Researcher: The target is a putative lyase from Methanoregulaceae, possibly just one domain of it.

Target sequence: MGILEREARSSPDPHVRGYSLYLLGAEKDVSKKSLFVTALRDPDKGVRGQAASALAGLGKEAVSDLLDLLKDKEWRIRYRAAEALGMIGSASAAAALIQALADEKDHVRYMAAKSLGLMGERSAVTPLIARLSDENEYVRRMAAISLEKIGGEEAAAGIRRALAEAKAGPAGDALREALDKKRRE

Starting nanobody, numbered sequentially along the chain: QVQLQESGGGLVQAGGSLRLSCAASGSLPIETDLGWYRQAPGKQRELLASITFMGTPDYADSVKDRFTISRDNAKNTVYLQINSLKPEDTAVYYCNSERFTVAEGGTEYWGQGTQVTVSS

Predicted starting complex, target first:
């Protein structure tokens, strides 16, 4: 076992664990997949983030493991799995990410929406339209951003309908703000 | 660039309370998590609390019964209420910002720190 792998597994300092994962992840070495999967359950947020990035760098080789992690009892792990799946962009994850749009935790719904938008997943259009009335304002905003990124007439009509229904209310204001931010970018 | 400025530190008797504030200036991205750390002389900097951009907090076990983190996104400000202070809580307290996602990258920013001194 090399020094970086030992430090990633066992250093008491989470910054050392995270930086070791960053360096290992840059090699895109599939033989390190189990290390990155274990690190996605690290108690430290920064280490979990580096693990997600490292798994994403392995591409399709990591999809099966990430689909399992998307079912983890801990929402902090589930949203990182959703993030990594979106970075990989494999269509095989689309159904699971669509299910995650209904997750009990708003952070997971948010990341699922973001990832489906990054993937350009057209099968997510109807479920994303449903998220335009999500209880969480950030989920509503991300659903709108992702729908606009996916594009197409169904997505555009859904956005127009949501804007019309929310015309004078806070939900409409948040939705307009999200679309205005995207245009400025 | 983002600049973070802490305030609210000072000298307080054991058992007392302080409310620390950290204001961000500049363009703070929406997907930004905020946090509070402290560093006592001769010790490593330790994370006390963090709060996601959606408002979900996390606490270190050592402080979760005494400290409360909150944020006001309209003011780009994060707060740390620190109660039941002990002499062992004496340290420089720092606020920190980092991106919620790793995919888009981003720079971690730190404040200059505010001194909290707890007298026995």
């Amino acid at each position: 076992m090399g020094i970086l792998e030992r430090e990633a597994r066992s250093s008491p300092d989470p910054h050392v664990r995270g930086y070791s994962l960053y360096l290992l992840g840059a090699e895109k070495d599939v033989s390190k997949k189990s290390l990155f999967v274990t690190a996605l359950r690290d108690p430290d947020k920064g280490v979990r983030g580096q693990a997600a990035s490292a798994l994403a760098g392995l591409g399709k080789e990591a999809v099966s493991d990430l689909l399992d992690l998307l079912k983890d009892k801990e929402w902090r792990i589930r949203y990182r799995a959703a993030e990594a799946l979106g970075m990989i962009g494999s269509a095989s994850a689309a159904a699971a990410l669509i299910q995650a749009l209904a997750d009990e935790k708003d952070h997971v719904r948010y990341m699922a929406a973001k990832s489906l938008g990054l993937m350009g997943e057209r099968s997510a259009v109807t479920p994303l339209i449903a998220r335009l009335s999500d209880e969480n304002e950030y989920v509503r905003r991300m659903a709108a951003i992702s729908l606009e990124k996916i594009g197409g007439e169904e997505a555009a009509a859904g956005i127009r309908r949501a804007l019309a229904e929310a015309k004078a209310g806070p939900a409409g204001d948040a939705l307009r703000e999200a679309l205005d931010k995207k245009r400025r970018e | 660039q983002v600049q973070l400025q802490e305030s609210g530190g000072g000298l307080v008797q054991a058992g007392g309370s302080l409310r620390l504030s950290c204001a961000a200036s500049g363009s703070l991205p929406i997907e930004t998590d905020l946090g509070w750390y402290r560093q006592a002389p001769g010790k490593q900097r330790e994370l006390l609390a963090s709060i996601t951009f959606m408002g979900t907090p996390d606490y270190a076990d050592s402080v979760k019964d005494r400290f409360t983190i909150s944020r006001d996104n309209a003011k780009n400000t994060v707060y740390l209420q620190i109660n039941s202070l002990k002499p062992e809580d004496t340290a420089v307290y720092y606020c920190n910002s980092e991106r919620f996602t790793v995919a888009e990258g981003g720079t971690e920013y730190w404040g200059q720190g505010t001194q909290v001194t707890v007298s026995s």

Modeller: All structures and binding effects here are predicted by computation, and none is an experimental measurement.

Researcher: What does F100->L do in the binder's CDR3?

Modeller: Its predicted effect is negative, so the starting design remains the current lead. The phenylalanine rests against the target's Y79, H107 and M111, whereas leucine reaches only Y79. The backbone hydrogen bond to target R80 survives, but nearby binder V102 loses its own to target E83. The smaller side chain seems to underfill this site.

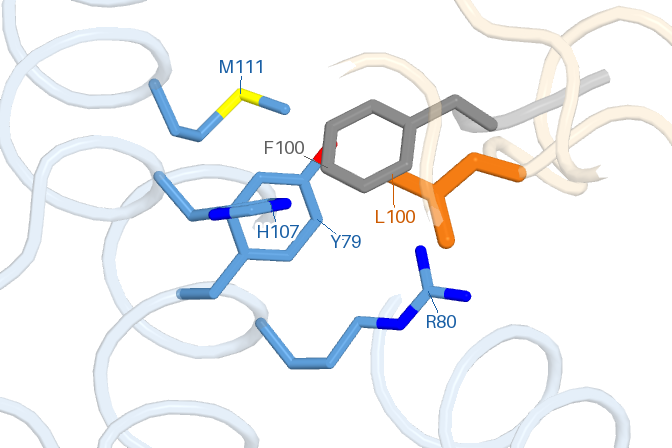
Binder edit F100->L beside target Y79, R80, H107 and M111, with the old side chain gray, the new one orange and target residues blue. Here and below, any dashes link polar atoms that lie close in one sampled model; the text follows the consensus of the predictions, so the two can differ.

Researcher: What about F53->D with D58->S, both in CDR2?

Modeller: The pair makes a far poorer predicted binder, with no reliable placement on the target. In the current lead, F53 lies against target Y110 and Y138, and D58 forms a salt bridge with target R76. The edits put a charge where an aromatic ring was and remove a charged partner, and either could be costly.

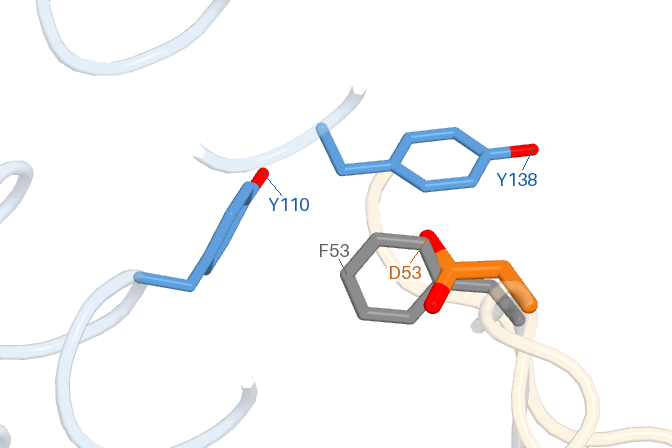
F53->D near target Y110 and Y138, with the variant laid onto the earlier design's pose.

Researcher: And I30->S in CDR1 with V102->E in CDR3?

Modeller: The predicted effect is strongly negative, again leaving no trustworthy pose. I30 normally touches target Y138 and K181, while V102 sits against target G49. Serine offers less nonpolar surface, and glutamate may be too long and charged for the valine's spot, but their effects can't be separated.

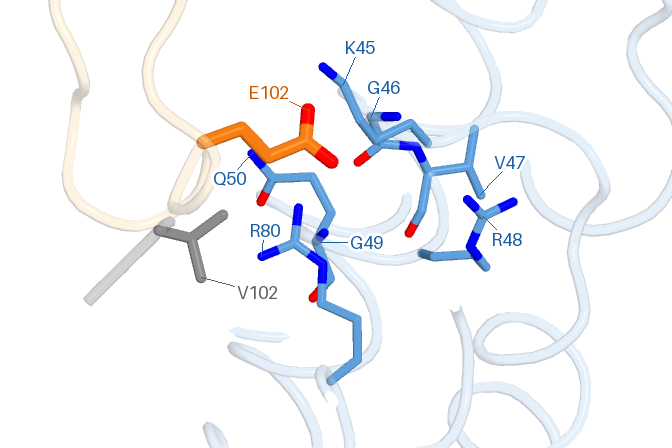
V102->E near target K45, G46, G49, Q50 and R80, with the variant superimposed on the earlier design's pose.

Researcher: How does T56->E in CDR2 fare alongside E104->D in CDR3?

Modeller: This is a better predicted binder, and it becomes the current lead. Position 56 stays against target W75 and exchanges its hydrogen bond to target K105 for a salt bridge. The shorter D104 gives up a salt bridge to target K114 and only grazes it. The new charge pair plausibly explains the gain, though neither edit appears alone.

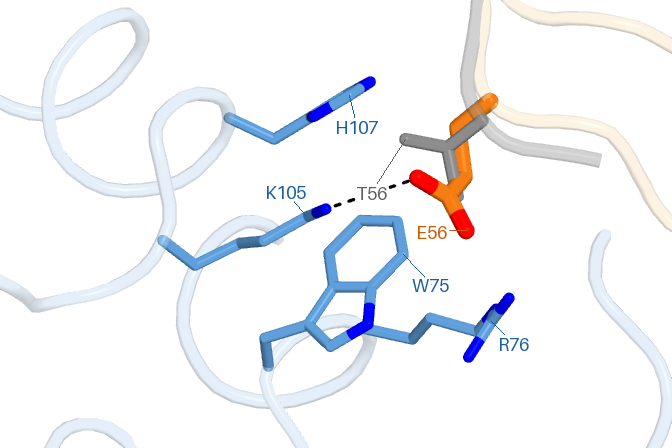
T56->E among target W75, R76, K105 and H107.

Researcher: What happens with F53->L alone?

Modeller: The predicted effect is large and negative. The phenylalanine's packing with target Y110 and Y138 gives way to a complex that can't be modelled with confidence. Leucine is hydrophobic too, so these tyrosines probably need the size or flat face of a ring.

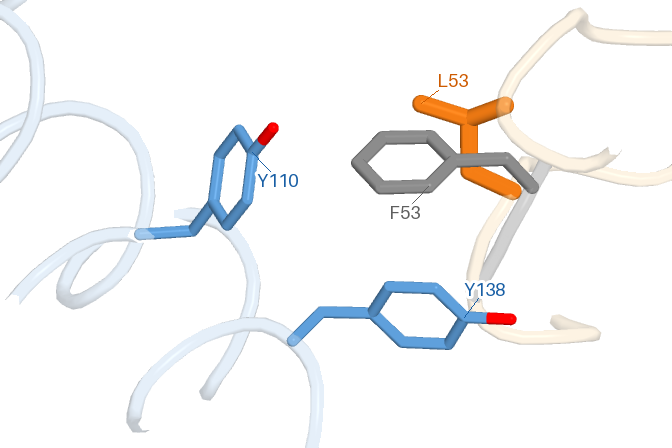
F53->L by target Y110 and Y138, with the variant placed on the earlier design's pose.

Researcher: And D58->G?

Modeller: That gives a poorer predicted binder. The salt bridge to target R76 disappears and the nanobody shifts. Binder V102 picks up target S53, but E56 leaves target W75, and F100 loses its hold on target Y79 and R80. The acid at 58 appears to help position the whole interface, although glycine's flexibility could also contribute.

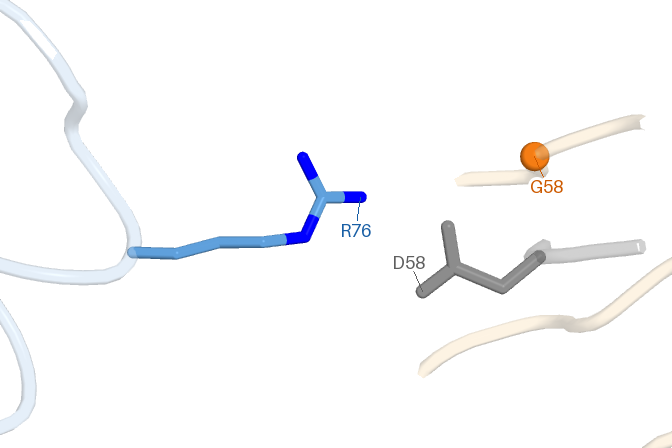
D58->G opposite target R76.

Researcher: What comes of D58->E together with A103->Y in CDR3?

Modeller: The predicted effect is positive, and both edits enter the current lead. The longer E58 keeps the salt bridge to target R76, packs against it and also pairs with target R48. Where alanine touched target M87, tyrosine spreads over E83, G86, M87, K114 and L118, hydrogen bonding to S115 and the M87 backbone.

Elsewhere, binder D33 settles against target K45, and the framework's Y37 and Q44 meet target D44 and P12 respectively. Either edit could be behind the improvement.

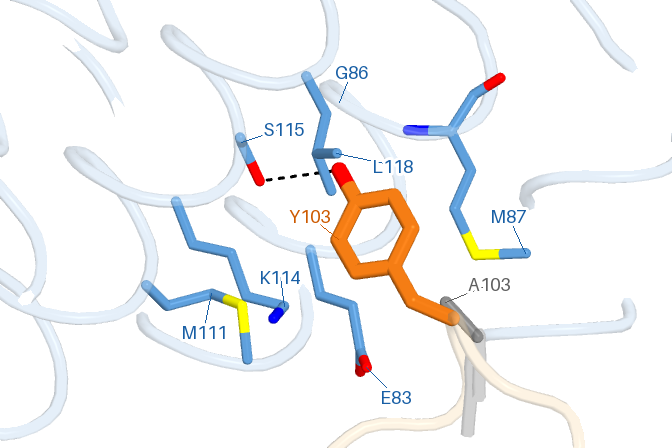
A103->Y among target E83, G86, M87, M111, K114, S115 and L118.

Researcher: Suppose two positions revert, with E58->D and D104->E?

Modeller: The predicted effect is about neutral, so the current lead keeps E58 and D104. Aspartate at 58 still pairs with target R76, though not R48, and E104 merely brushes target K114. The added framework contacts and D33's packing go, while binder Y103 gains target M111. Either acid seems workable at 58, and 104 is hardly engaged.

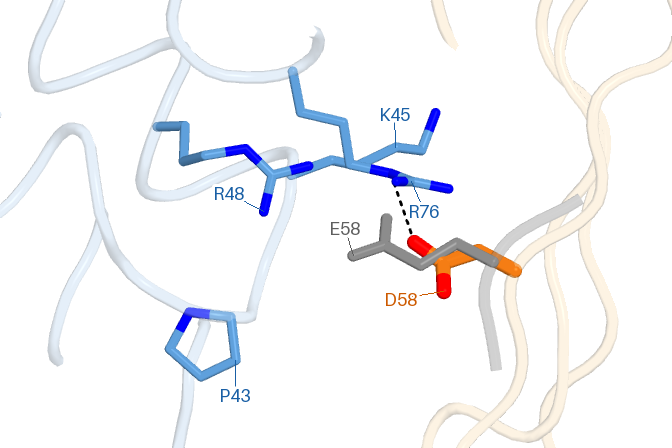
E58->D near target P43, K45, R48 and R76.

Researcher: What does E98->Y do in CDR3?

Modeller: It yields a better predicted binder, which takes over as the current lead. Tyrosine still lies against target K45 but gives up glutamate's salt bridge, and binder F100 gains contact with target G49 and Q50. A ring can suit a lysine's hydrocarbon stem, and binder D33 still supplies a countercharge.

The contacts explain this only partly, because D33's packing and the Y37 and Q44 contacts are lost, and binder E31 comes close to the like-charged target E83.

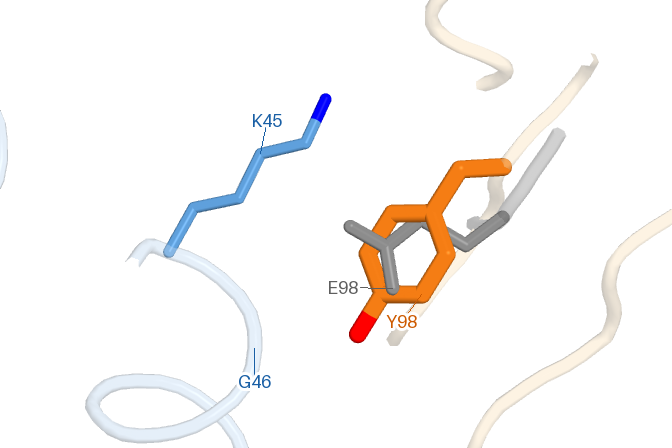
E98->Y next to target K45 and G46.

Researcher: How about S50->T and T52->N in CDR2?

Modeller: Together their predicted effect is negative, and the current lead stands. Position 50 only skims target K45 either way. Asparagine at 52 preserves threonine's packing and hydrogen bond with target H107, and binder F53 even adds a backbone hydrogen bond to target Y138. These contacts don't account for the decline.

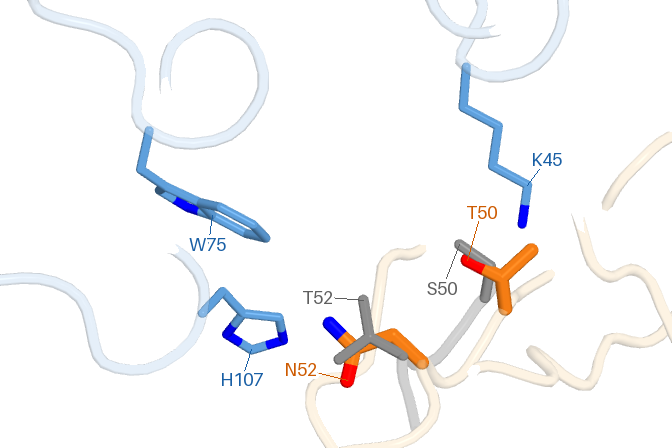
T52->N and S50->T near target K45, W75 and H107.

Researcher: And D33->L in CDR1 with F53->I?

Modeller: The result is a much poorer predicted binder, lacking any dependable pose. Leucine can't replace D33's salt bridge to target K45, and isoleucine offers target Y110 and Y138 no ring. Given what F53->L does alone, position 53 could be enough to explain this, leaving D33's importance uncertain.

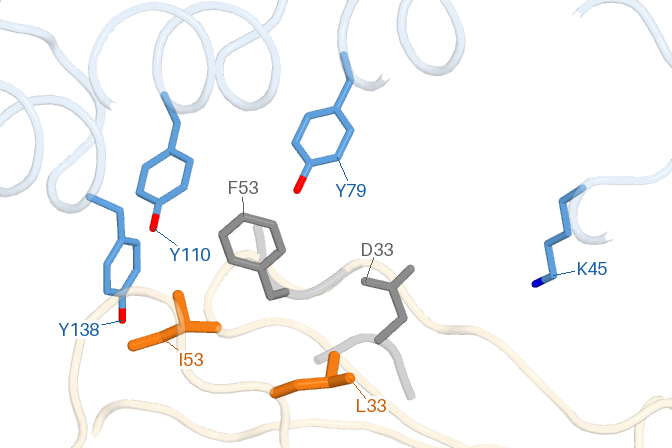
F53->I and D33->L near target K45, Y79, Y110 and Y138, with the variant overlaid on the earlier design's pose.

Researcher: What follows from T52->R with E58->Y?

Modeller: A strongly negative predicted effect, and a different pose. R52 pairs with target E148 in place of threonine's contact with H107, while Y58 loses the salt bridge to target R76 and finds no stable partner. Arginine's bulk, the missing acid or both may dislodge CDR2, and the new salt bridge doesn't compensate.

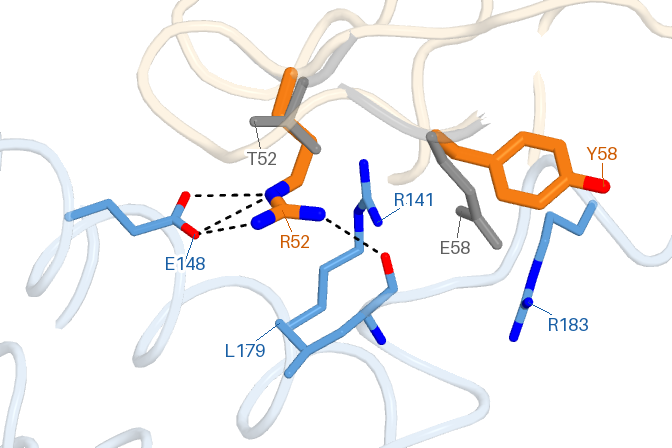
T52->R and E58->Y with target R141, E148, L179 and R183, showing the old binder laid onto the new pose.

Researcher: What about E31->D in CDR1 plus Y103->H?

Modeller: This variant is a far poorer predicted binder. D31 keeps the salt bridge to target K114 and escapes the like charge of E83, but loses glutamate's hydrogen bond and packing with target Y110. H103 makes no lasting contact where tyrosine held target M87 and L118. Binder D33 also parts from target K45. New contacts from binder Q44, S50 and P57 apparently fail to offset these losses.

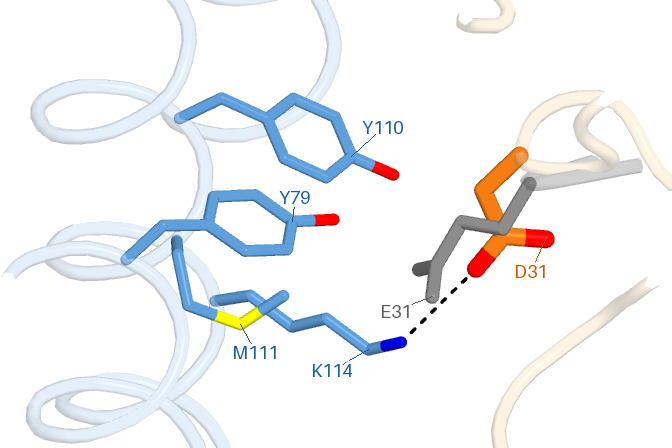
E31->D among target Y79, Y110, M111 and K114.

Researcher: And T52->F with T101->S in CDR3?

Modeller: The predicted effect is negative. Phenylalanine lies against target W75 and H107 but can't make threonine's hydrogen bond to H107, and binder I30 slips off target Y138. Position 101 has only glancing contacts before and after, so I suspect 52, without being able to isolate it.

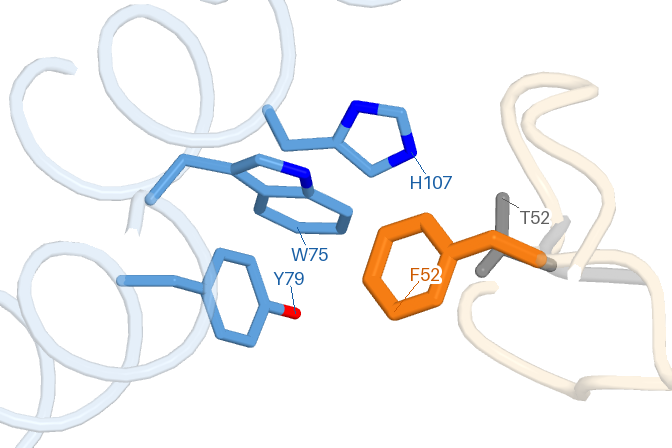
T52->F beside target W75, Y79 and H107.

Researcher: How does M54->L in CDR2 do with Y103->A?

Modeller: Predicted binding is essentially unchanged, and the current lead is retained. Leucine keeps methionine's contacts with target D106, H107 and Y138 but misses Y110, and binder F53 loses target Y138. Alanine at 103 scarcely reaches target M87. Unless leucine compensates, Y103 matters less than its contacts suggest, which hints that E31->D contributes to the decline seen with Y103->H.

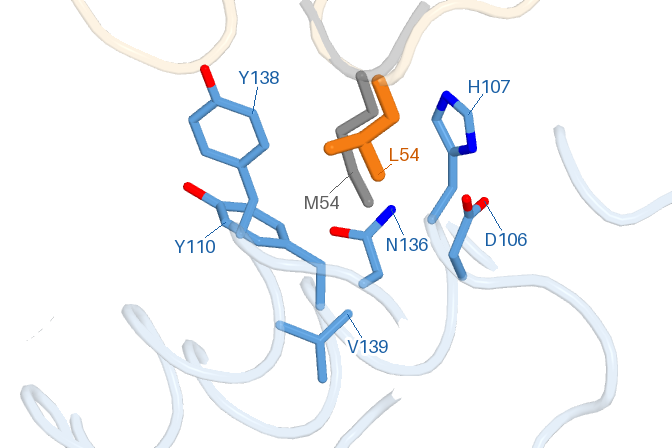
M54->L among target D106, H107, Y110, N136, Y138 and V139.

Researcher: Which design is best overall?

Modeller: The one carrying T56->E, D58->E, E98->Y, A103->Y and E104->D. It is a far better predicted binder than the start, with a confidently modelled interface.

Its sequence is: QVQLQESGGGLVQAGGSLRLSCAASGSLPIETDLGWYRQAPGKQRELLASITFMGEPEYADSVKDRFTISRDNAKNTVYLQINSLKPEDTAVYYCNSYRFTVYDGGTEYWGQGTQVTVSS

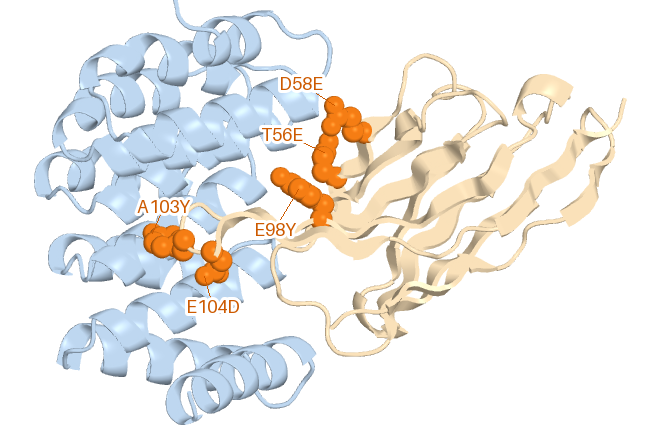
The whole final complex, with the target pale blue, the binder pale orange and side chains that differ from the start as orange spheres.

Researcher: So what does this target want from a binder?

Modeller: The predictions favor aromatic rings at binder 53, against target Y110 and Y138, and at 100, near target R80. Leucine falls short at both. They also favor an acid at 58 for target R76, and tyrosine over glutamate at 98 beside target K45.

With less certainty, since the evidence comes from paired edits, they favor glutamate at 56 for target K105, glutamate at 31 for target Y110 and K114, D33 for target K45, a small threonine at 52 for target H107, and nonpolar I30 and V102. Positions 54 and 104 look more tolerant, and 103 accommodates tyrosine or alanine. The changes to avoid are removing the rings at 53 or 100, dropping the charge at 58 and, probably, adding bulk at 52.